# Design review: an antibody Fv against a Streptomyces acyl-CoA thioesterase

One arginine gives this site its character. It sits on a strand of the target, next to a greasy patch on one side and a small-residue loop on the other, and it offers a positive charge that a binder can answer. The target is an acyl-CoA thioesterase from Streptomyces, an enzyme that cleaves the thioester bond of acyl-CoA molecules; the chain used here may be one domain of it. The binder is an antibody Fv, a VH paired with a VL.

Every structure and every binding outcome below was computed, and none was measured.

Target sequence: MARYTFHCPLRWSDSDTNQHINNVAFARYLEEARVHLQYDMTRALADRAPKDTAYIVARQEIAFRRPLLYRPEPVTIETWVTKIAGASLVLAYEIKDGEDVYATASSTLVSFNTVQQRPARLSDAERDYLTPLLEA

Starting design: VH: EVQLVESGGGLIQPGGSLRLSCAASGLTLSTNYMSWVRQAPGKGLEWVSVINRDGSTYYADSVKGRFTISRDNSKNTLYLQMNSLRAEDTAVYYCARGIFMIDSWGQGTLVTVSS VL: DIQMTQSPSSLSASVGDRVTITCQASQDISSALNWYQQKPGKAPKLLIYDDEILETGVPSRFSGSGSGTDFTFTISSLQPEDIATYYCQQFYSSPQTFGQGTRLEIK

In silico complex, binder last:
Amino acid sequence: MARYTFHCPLRWSDSDTNQHINNVAFARYLEEARVHLQYDMTRALADRAPKDTAYIVARQEIAFRRPLLYRPEPVTIETWVTKIAGASLVLAYEIKDGEDVYATASSTLVSFNTVQQRPARLSDAERDYLTPLLEA
Amino acid sequence: EVQLVESGGGLIQPGGSLRLSCAASGLTLSTNYMSWVRQAPGKGLEWVSVINRDGSTYYADSVKGRFTISRDNSKNTLYLQMNSLRAEDTAVYYCARGIFMIDSWGQGTLVTVSS
Amino acid sequence: DIQMTQSPSSLSASVGDRVTITCQASQDISSALNWYQQKPGKAPKLLIYDDEILETGVPSRFSGSGSGTDFTFTISSLQPEDIATYYCQQFYSSPQTFGQGTRLEIK
Repeated sequence: MARYTFHCPLRWSDSDTNQHINNVAFARYLEEARVHLQYDMTRALADRAPKDTAYIVARQEIAFRRPLLYRPEPVTIETWVTKIAGASLVLAYEIKDGEDVYATASSTLVSFNTVQQRPARLSDAERDYLTPLLEA
Repeated sequence: EVQLVESGGGLIQPGGSLRLSCAASGLTLSTNYMSWVRQAPGKGLEWVSVINRDGSTYYADSVKGRFTISRDNSKNTLYLQMNSLRAEDTAVYYCARGIFMIDSWGQGTLVTVSS
Repeated sequence: DIQMTQSPSSLSASVGDRVTITCQASQDISSALNWYQQKPGKAPKLLIYDDEILETGVPSRFSGSGSGTDFTFTISSLQPEDIATYYCQQFYSSPQTFGQGTRLEIK
């Protein structure tokens, strides 16, 4: 079982007047982690990477556990897969420092052909890359 | 908890106009895909319209040019303006959230179009 | 538009029975199909998306399978609270379209 790890820089401008990282910023941090995972996958797949496709975030849920205060050190985001289906992929996340979890989240992604404008089946190559990240 | 509460349904004559409202709580309309779906009495479900996160709008062919979906982010309220109503527009109209799969639904508001 | 045809239109079964409902698409829709439950006088509720994924909080007695044009929805052991009309819905191509519904009653 493996989780994808991203060390996410915090931005001072993401703070509210109480120096808490704003709830909206958490969604941006999750997006950064997701995009980095996608780049790593695309690079690993090379010529087998699907063409003319993107992942659309069909929905996302974020549970805020503890306040995150601004600091210059990055926060850790662990990302893993909880479900893989024909066109859909469900990601789970923890935004954390060691055992201290600031937020948990899930995203339902749909693979989408941007030329044909319709859902696209996840390729065998994508499935092979994502399966090691799968936790039930 | 997400709650979607529709209002504004009623009885109207053909050719008339009606505006439906959907008050949302537990979600922010501007960061979600929002839809109207209708169900004629005793019939199945029919997608009507969607407004995307960026404000772009799409319509079923059966209502294009007559219906307008919109939102007021300050009131967290979704709207459906229905003009040139026809008898076949008679249905319960549901406010809904989602793209691809619809994961939250309101209770619906009945629109009846008859003489 | 993609037409979705459900079978049967209605059925009755006993508590504990295995129930099967089918949905046929007018063209190949890959796995892009959802199932909804609508209890009398209520709004629909998403049960299953992308053919086989159970929505959070949905009991494991519900399942979906199929691909292409032919899809099956199964309740492994019918419970009294499962009285409802069930709808399939494709999201493969715009506009999204629904099956006509299958009304399920308890004997």

Binder residues carry the prefix H: or L: for their chain, and numbering runs sequentially along each chain as shown. Residues without a prefix belong to the target.

The arginine is Arg59. In the starting model, H:Asp103 and L:Glu55 formed salt bridges with it, and L:Tyr49 hydrogen-bonded to it. The greasy patch was Ile56, Val110, Phe112 and Pro119, covered mainly by H:Phe100, with L:Phe91 also against Pro119. The loop side, Ala85 to Ser88, was met by the second light-chain CDR, above all by L:Asp50.

## 1. L:F91K

L:Phe91 sits in CDR-L3, and its ring lay against Pro119. The mutation replaced it with lysine, which is long, flexible and positively charged.

The design ranked far lower than the parent, here the starting design, which was kept. The model could not place L:Lys91 reliably, so its contacts are unknown. A likely reason is that a charged chain is a poor substitute for an aromatic ring against a nonpolar proline.

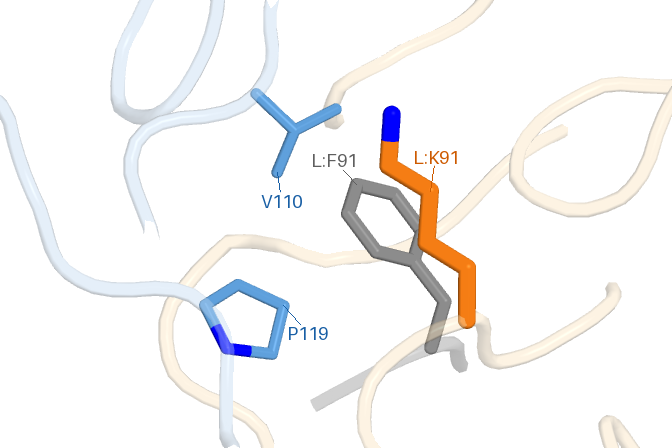
Close-up of L:F91K near Val110 and Pro119, with the old side chain in gray, the new one in orange and the target residues in blue. In every panel, a dashed line is a polar contact in that particular model; a bond that most other predictions lack is treated as absent in the text.

## 2. L:D50V

L:Asp50, in CDR-L2, was the busiest residue on the loop side. Its side chain hydrogen-bonded to the backbone of Gly86, Ala87 and Ser88 and to Ser88 itself, and it also touched Ala85. Valine is similar in size but has neither charge nor polar atoms in its side chain.

This mutation was predicted to destabilize the complex severely, and the parent stayed as it was. No dependable position emerged for L:Val50. The probable cause is the lost hydrogen bonding, which a valine side chain cannot supply.

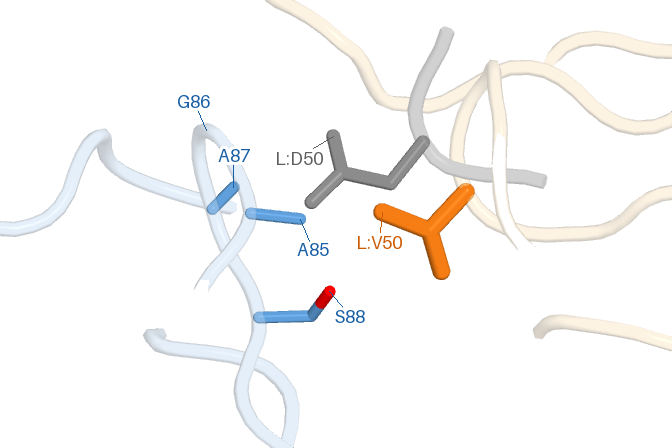
Close-up of L:D50V beside Ala85, Gly86, Ala87 and Ser88.

## 3. H:Y33F + L:S30D + L:E52I

Three mutations came together. H:Tyr33, in CDR-H1, grazed Ile56, Val57 and Ala58, and phenylalanine keeps its ring but drops the hydroxyl. L:Ser30, in CDR-L1, skimmed Arg121, and aspartate puts a negative charge there. L:Glu52, in CDR-L2, rested on Ala85, and isoleucine swaps its charge for a greasy side chain.

Computed binding went up, and the triple mutant became the parent. The contacts hardly explain it: all three new residues touched the same target residues as before, about as closely, while H:Ile99 lost its contact with Ala58. An acid near Arg121 is a reasonable candidate for the gain on charge grounds, but the three changes were not separated here.

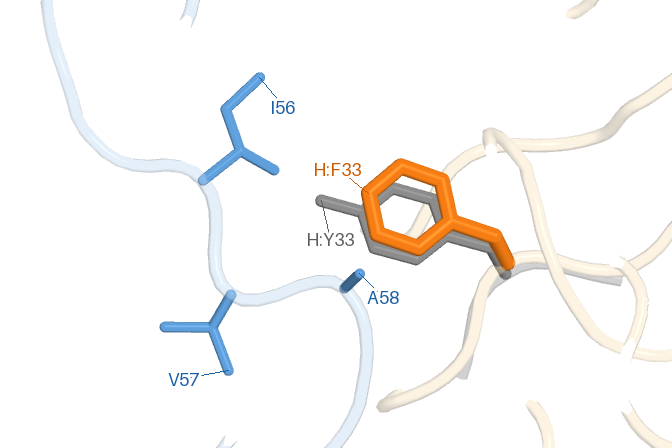
Close-up of H:Y33F near Ile56, Val57 and Ala58.

## 4. H:F33Q + L:L54I + L:F91Y

The next design changed three positions in the new parent. H:Phe33, still lightly touching Ile56, Val57 and Ala58, became the polar glutamine. L:Leu54, whose backbone hydrogen-bonded to Lys83, became isoleucine. L:Phe91, against Pro119, became tyrosine, which adds a hydroxyl to the ring.

The modelled interaction got much weaker, and the mutations were dropped. None of the three new side chains could be positioned with confidence. Two of the changes brought polar groups to nonpolar surroundings, which may have contributed, but the blame cannot be divided among the three.

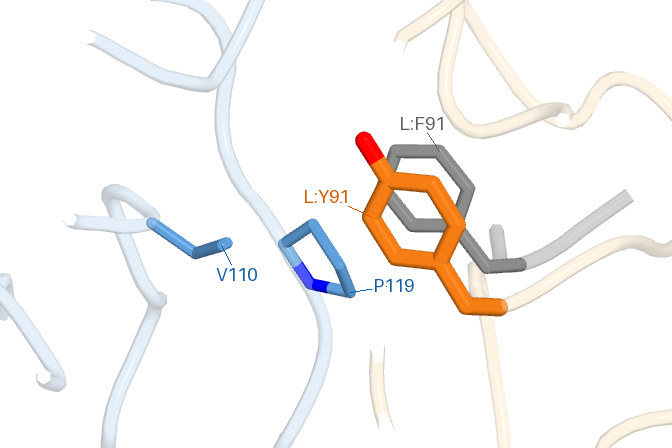
Close-up of L:F91Y near Val110 and Pro119.

## 5. H:N52W

H:Asn52, in CDR-H2, had no lasting contact with the target. Tryptophan put a large aromatic side chain in its place, close to the greasy patch.

The design ranked better than its parent and replaced it. H:Trp52 made light contact with Ile56 and Phe112, two residues that asparagine had not reached. A big nonpolar ring suits such neighbors, which probably accounts for the predicted gain.

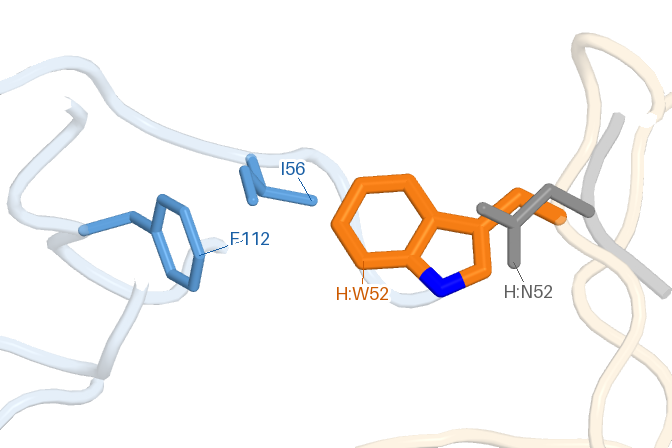
Close-up of H:N52W near Ile56 and Phe112.

## 6. L:I53W

L:Ile53, in CDR-L2, nestled against Lys83 and Ala85. Tryptophan kept the position nonpolar but made it much bulkier.

Computed binding fell sharply, so isoleucine stayed. The new ring did touch the target, covering Lys83, Ile84 and Ala85, and H:Trp52 pressed more firmly on Ile56. Against that, L:Tyr49 lost both its hydrogen bond to Arg59 and its contact with Thr108, and L:Asp50 no longer sat against Ser88. The extra bulk may have disturbed these neighbors, costing more than the new contacts returned.

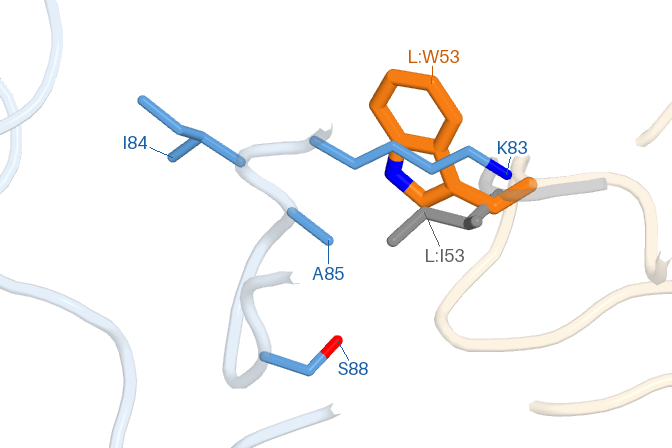
Close-up of L:I53W beside Lys83, Ile84, Ala85 and Ser88.

## 7. L:A32F

L:Ala32, in CDR-L1, was too small to hold any steady contact with the target. Phenylalanine placed a ring there, facing the stretch where the small-residue loop comes near Pro119.

The mutation was predicted to stabilize the complex, and it was carried forward. L:Phe32 settled against Gly86, Ala87, Pro119, Ala120 and Arg121. The likeliest reason is simply the nonpolar surface it covered, which alanine had left open.

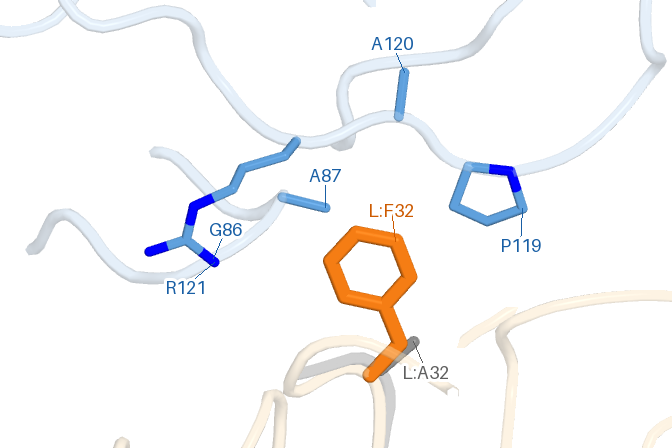
Close-up of L:A32F with Gly86, Ala87, Pro119, Ala120 and Arg121.

## 8. L:I53L

This design returned to L:Ile53, again resting on Lys83 and Ala85, and exchanged it for leucine, an isomer with a differently branched side chain.

The predicted ranking was essentially unchanged, and the parent kept its isoleucine. L:Leu53 touched the same two residues. With size and polarity preserved, little difference would be expected.

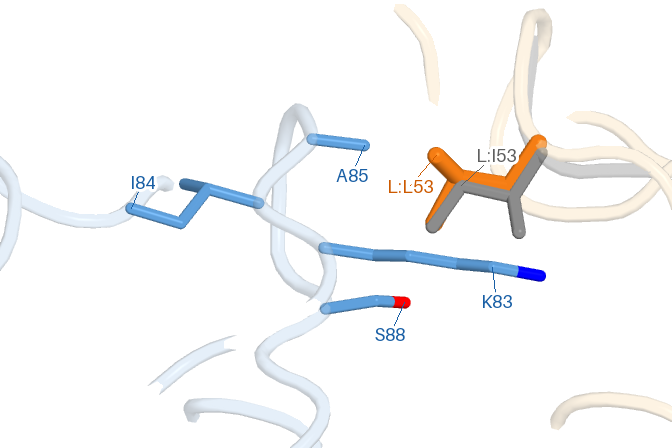
Close-up of L:I53L beside Lys83, Ile84, Ala85 and Ser88.

## 9. H:R53K

H:Arg53, in CDR-H2, hydrogen-bonded through its side chain to the backbone of Val57 and also lay against that residue. Lysine retains the positive charge on a slimmer side chain.

Predicted binding held level, and arginine was retained. H:Lys53 kept the hydrogen bond but gave up the close contact with Val57. The bond they share is probably the more important feature.

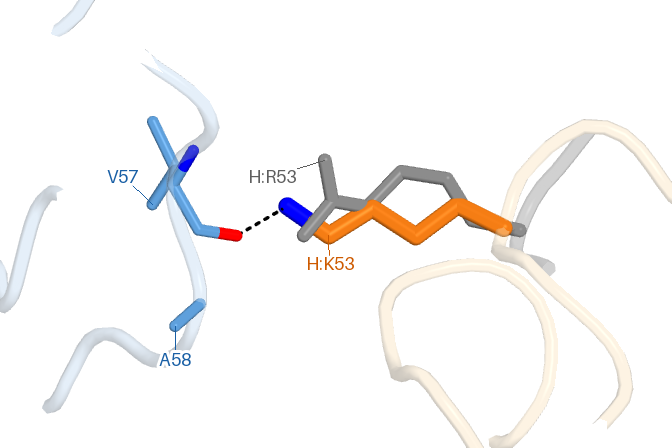
Close-up of H:R53K near Val57 and Ala58.

## 10. L:I52S

L:Ile52 had come in with the triple mutant and sat on Ala85. Serine is smaller and polar.

The two designs were too close to separate by predicted rank, and the parent was left alone. L:Ser52 made no lasting contact with the target, and H:Asp103 now lay near Glu61, a residue of like charge. Ala85 offers only a small surface, so losing that one contact may cost little.

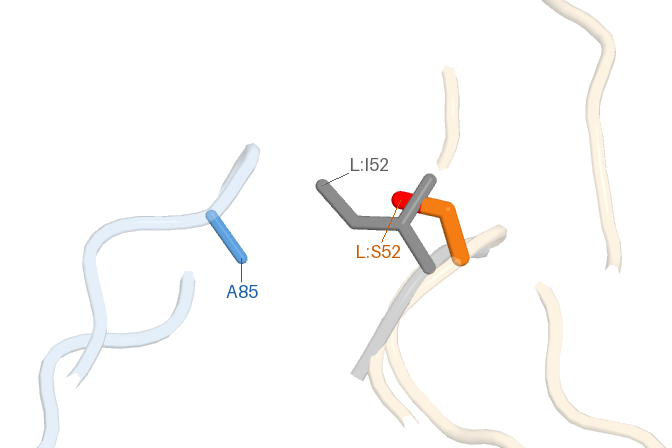
Close-up of L:I52S beside Ala85.

## 11. H:R53Y + H:R97Q + H:D103R

Three heavy-chain mutations were combined. H:Arg53 held the backbone of Val57, as before. H:Arg97, in CDR-H3, only brushed Glu61. H:Asp103, also in CDR-H3, lay against Arg59 and formed a salt bridge with it. They became tyrosine, glutamine and arginine.

The complex was predicted to be strongly destabilized, and the parent was unchanged. Yet new contacts were plentiful. H:Gln97 hydrogen-bonded to Arg59 and to the backbone of Ala58, H:Arg103 touched Arg59 and hydrogen-bonded to Thr108, H:Met101 reached Val110, and H:Ser104 hydrogen-bonded to Arg59. On the other side of the ledger, H:Tyr53 kept only a faint touch on Val57, and L:Asp30, L:Phe32 and L:Asp50 each lost a contact. Setting one arginine against another probably hurt through charge repulsion, though the trio was not taken apart.

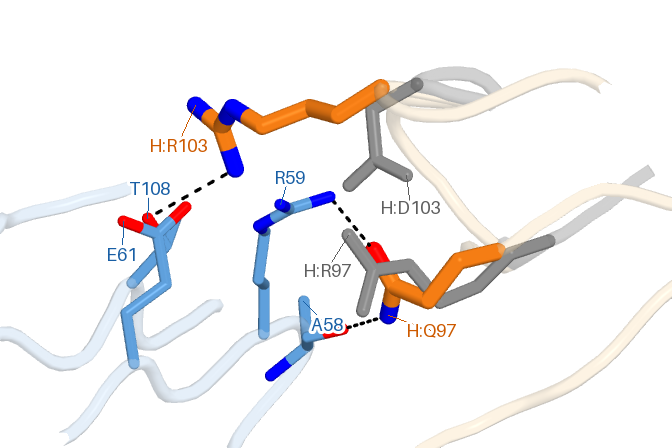
Close-up of H:D103R and H:R97Q around Ala58, Arg59, Glu61 and Thr108.

## 12. H:D103Y

Here H:Asp103 changed alone. Its contact and salt bridge with Arg59 were both at stake, since tyrosine has an aromatic ring but no negative charge.

Computed binding neither rose nor fell appreciably, and aspartate stayed in the parent. H:Tyr103 still lay against Arg59, without the salt bridge. Contact between the ring and the arginine may have made up for the lost charge pairing.

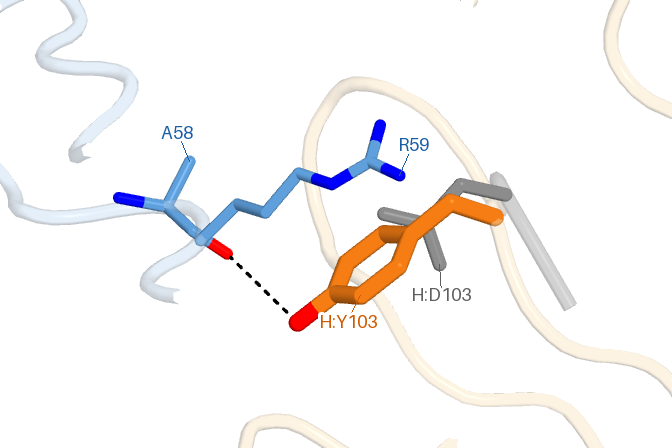
Close-up of H:D103Y near Ala58 and Arg59.

## 13. L:F32V

L:Phe32 spanned Gly86, Ala87, Pro119, Ala120 and Arg121. Valine is also nonpolar but much smaller.

The design ranked worse than the parent, which kept its phenylalanine. Of the five contacts, L:Val32 retained only the one with Pro119. Lost reach is the natural explanation.

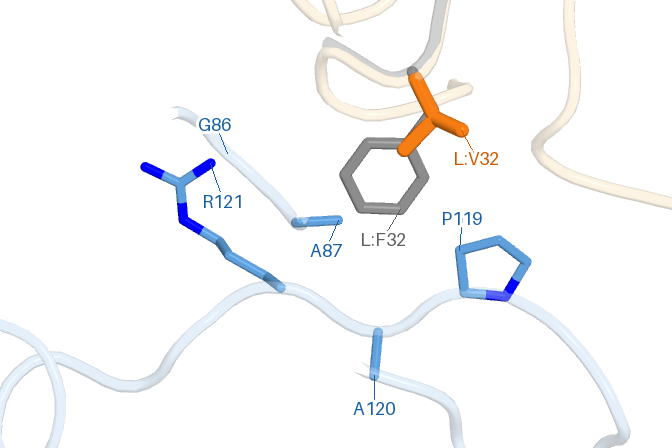
Close-up of L:F32V with Gly86, Ala87, Pro119, Ala120 and Arg121.

## 14. L:F32L

The same phenylalanine, with the same five contacts, was replaced by leucine, which is larger than valine but not aromatic.

Again the modelled interaction became weaker, and the mutation was not adopted. L:Leu32 still touched Gly86, Ala87 and Pro119 but lost Ala120 and Arg121. Nearby, L:Asp30 exchanged its salt bridge with Arg121 for a hydrogen bond from its backbone. The smaller nonpolar surface probably explains at least part of the decline.

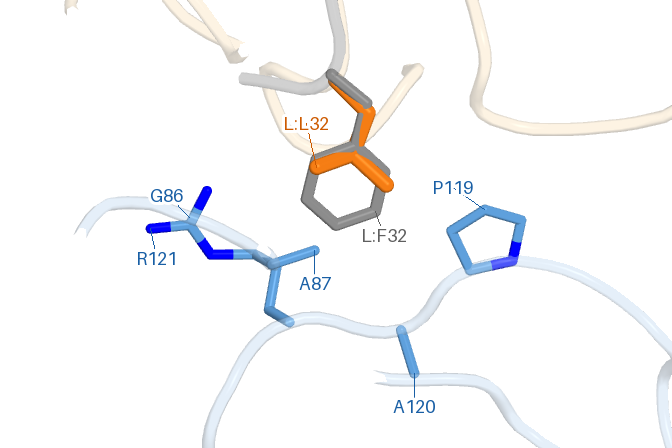
Close-up of L:F32L with Gly86, Ala87, Pro119, Ala120 and Arg121.

## The resulting design

The best design overall was the parent that emerged from the seventh trial. It carries H:Y33F + H:N52W + L:S30D + L:A32F + L:E52I and was predicted to bind far better than the starting design.

Final design: VH: EVQLVESGGGLIQPGGSLRLSCAASGLTLSTNFMSWVRQAPGKGLEWVSVIWRDGSTYYADSVKGRFTISRDNSKNTLYLQMNSLRAEDTAVYYCARGIFMIDSWGQGTLVTVSS VL: DIQMTQSPSSLSASVGDRVTITCQASQDIDSFLNWYQQKPGKAPKLLIYDDIILETGVPSRFSGSGSGTDFTFTISSLQPEDIATYYCQQFYSSPQTFGQGTRLEIK

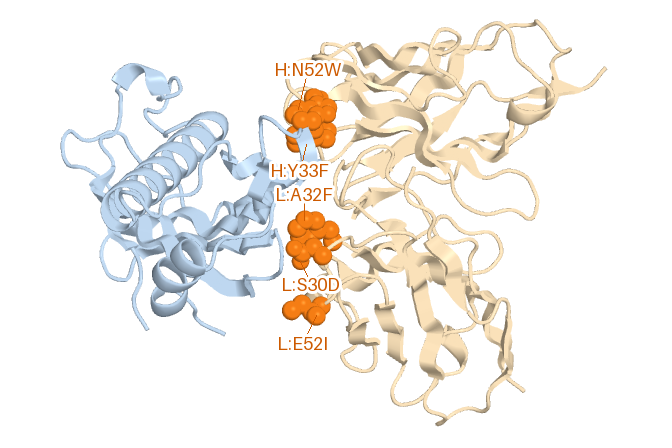
The whole final complex, with the target in pale blue, the binder in pale orange and the side chains that differ from the start as orange spheres.

## What this target wants from a binder

The predictions favor three kinds of side chain, each in its own place.

Against the greasy patch, they favor aromatic rings. H:Trp52 improved on asparagine beside Ile56 and Phe112. L:Phe91 should stay: lysine was strongly disfavored, and tyrosine failed too, though only in company. H:Phe100 covers the center of the patch and was never varied.

Along the loop, they favor L:Asp50 for its hydrogen bonds, and a full-sized ring at L:32, where alanine, valine and leucine all fell short of phenylalanine. L:53 wants a mid-sized nonpolar residue; isoleucine and leucine were equivalent, and tryptophan was far too much. L:52 is forgiving, at least between isoleucine and serine.

Around the arginines, they favor acids or an aromatic ring and advise against added positive charge. At H:103, aspartate and tyrosine did equally well against Arg59, while arginine appeared only in a combination that failed badly. L:Glu55 also pairs with Arg59 and was never tested. L:Asp30 forms a salt bridge with Arg121 in the final model, but its own share of the gain is unknown. At H:53, arginine or lysine can hold the backbone of Val57.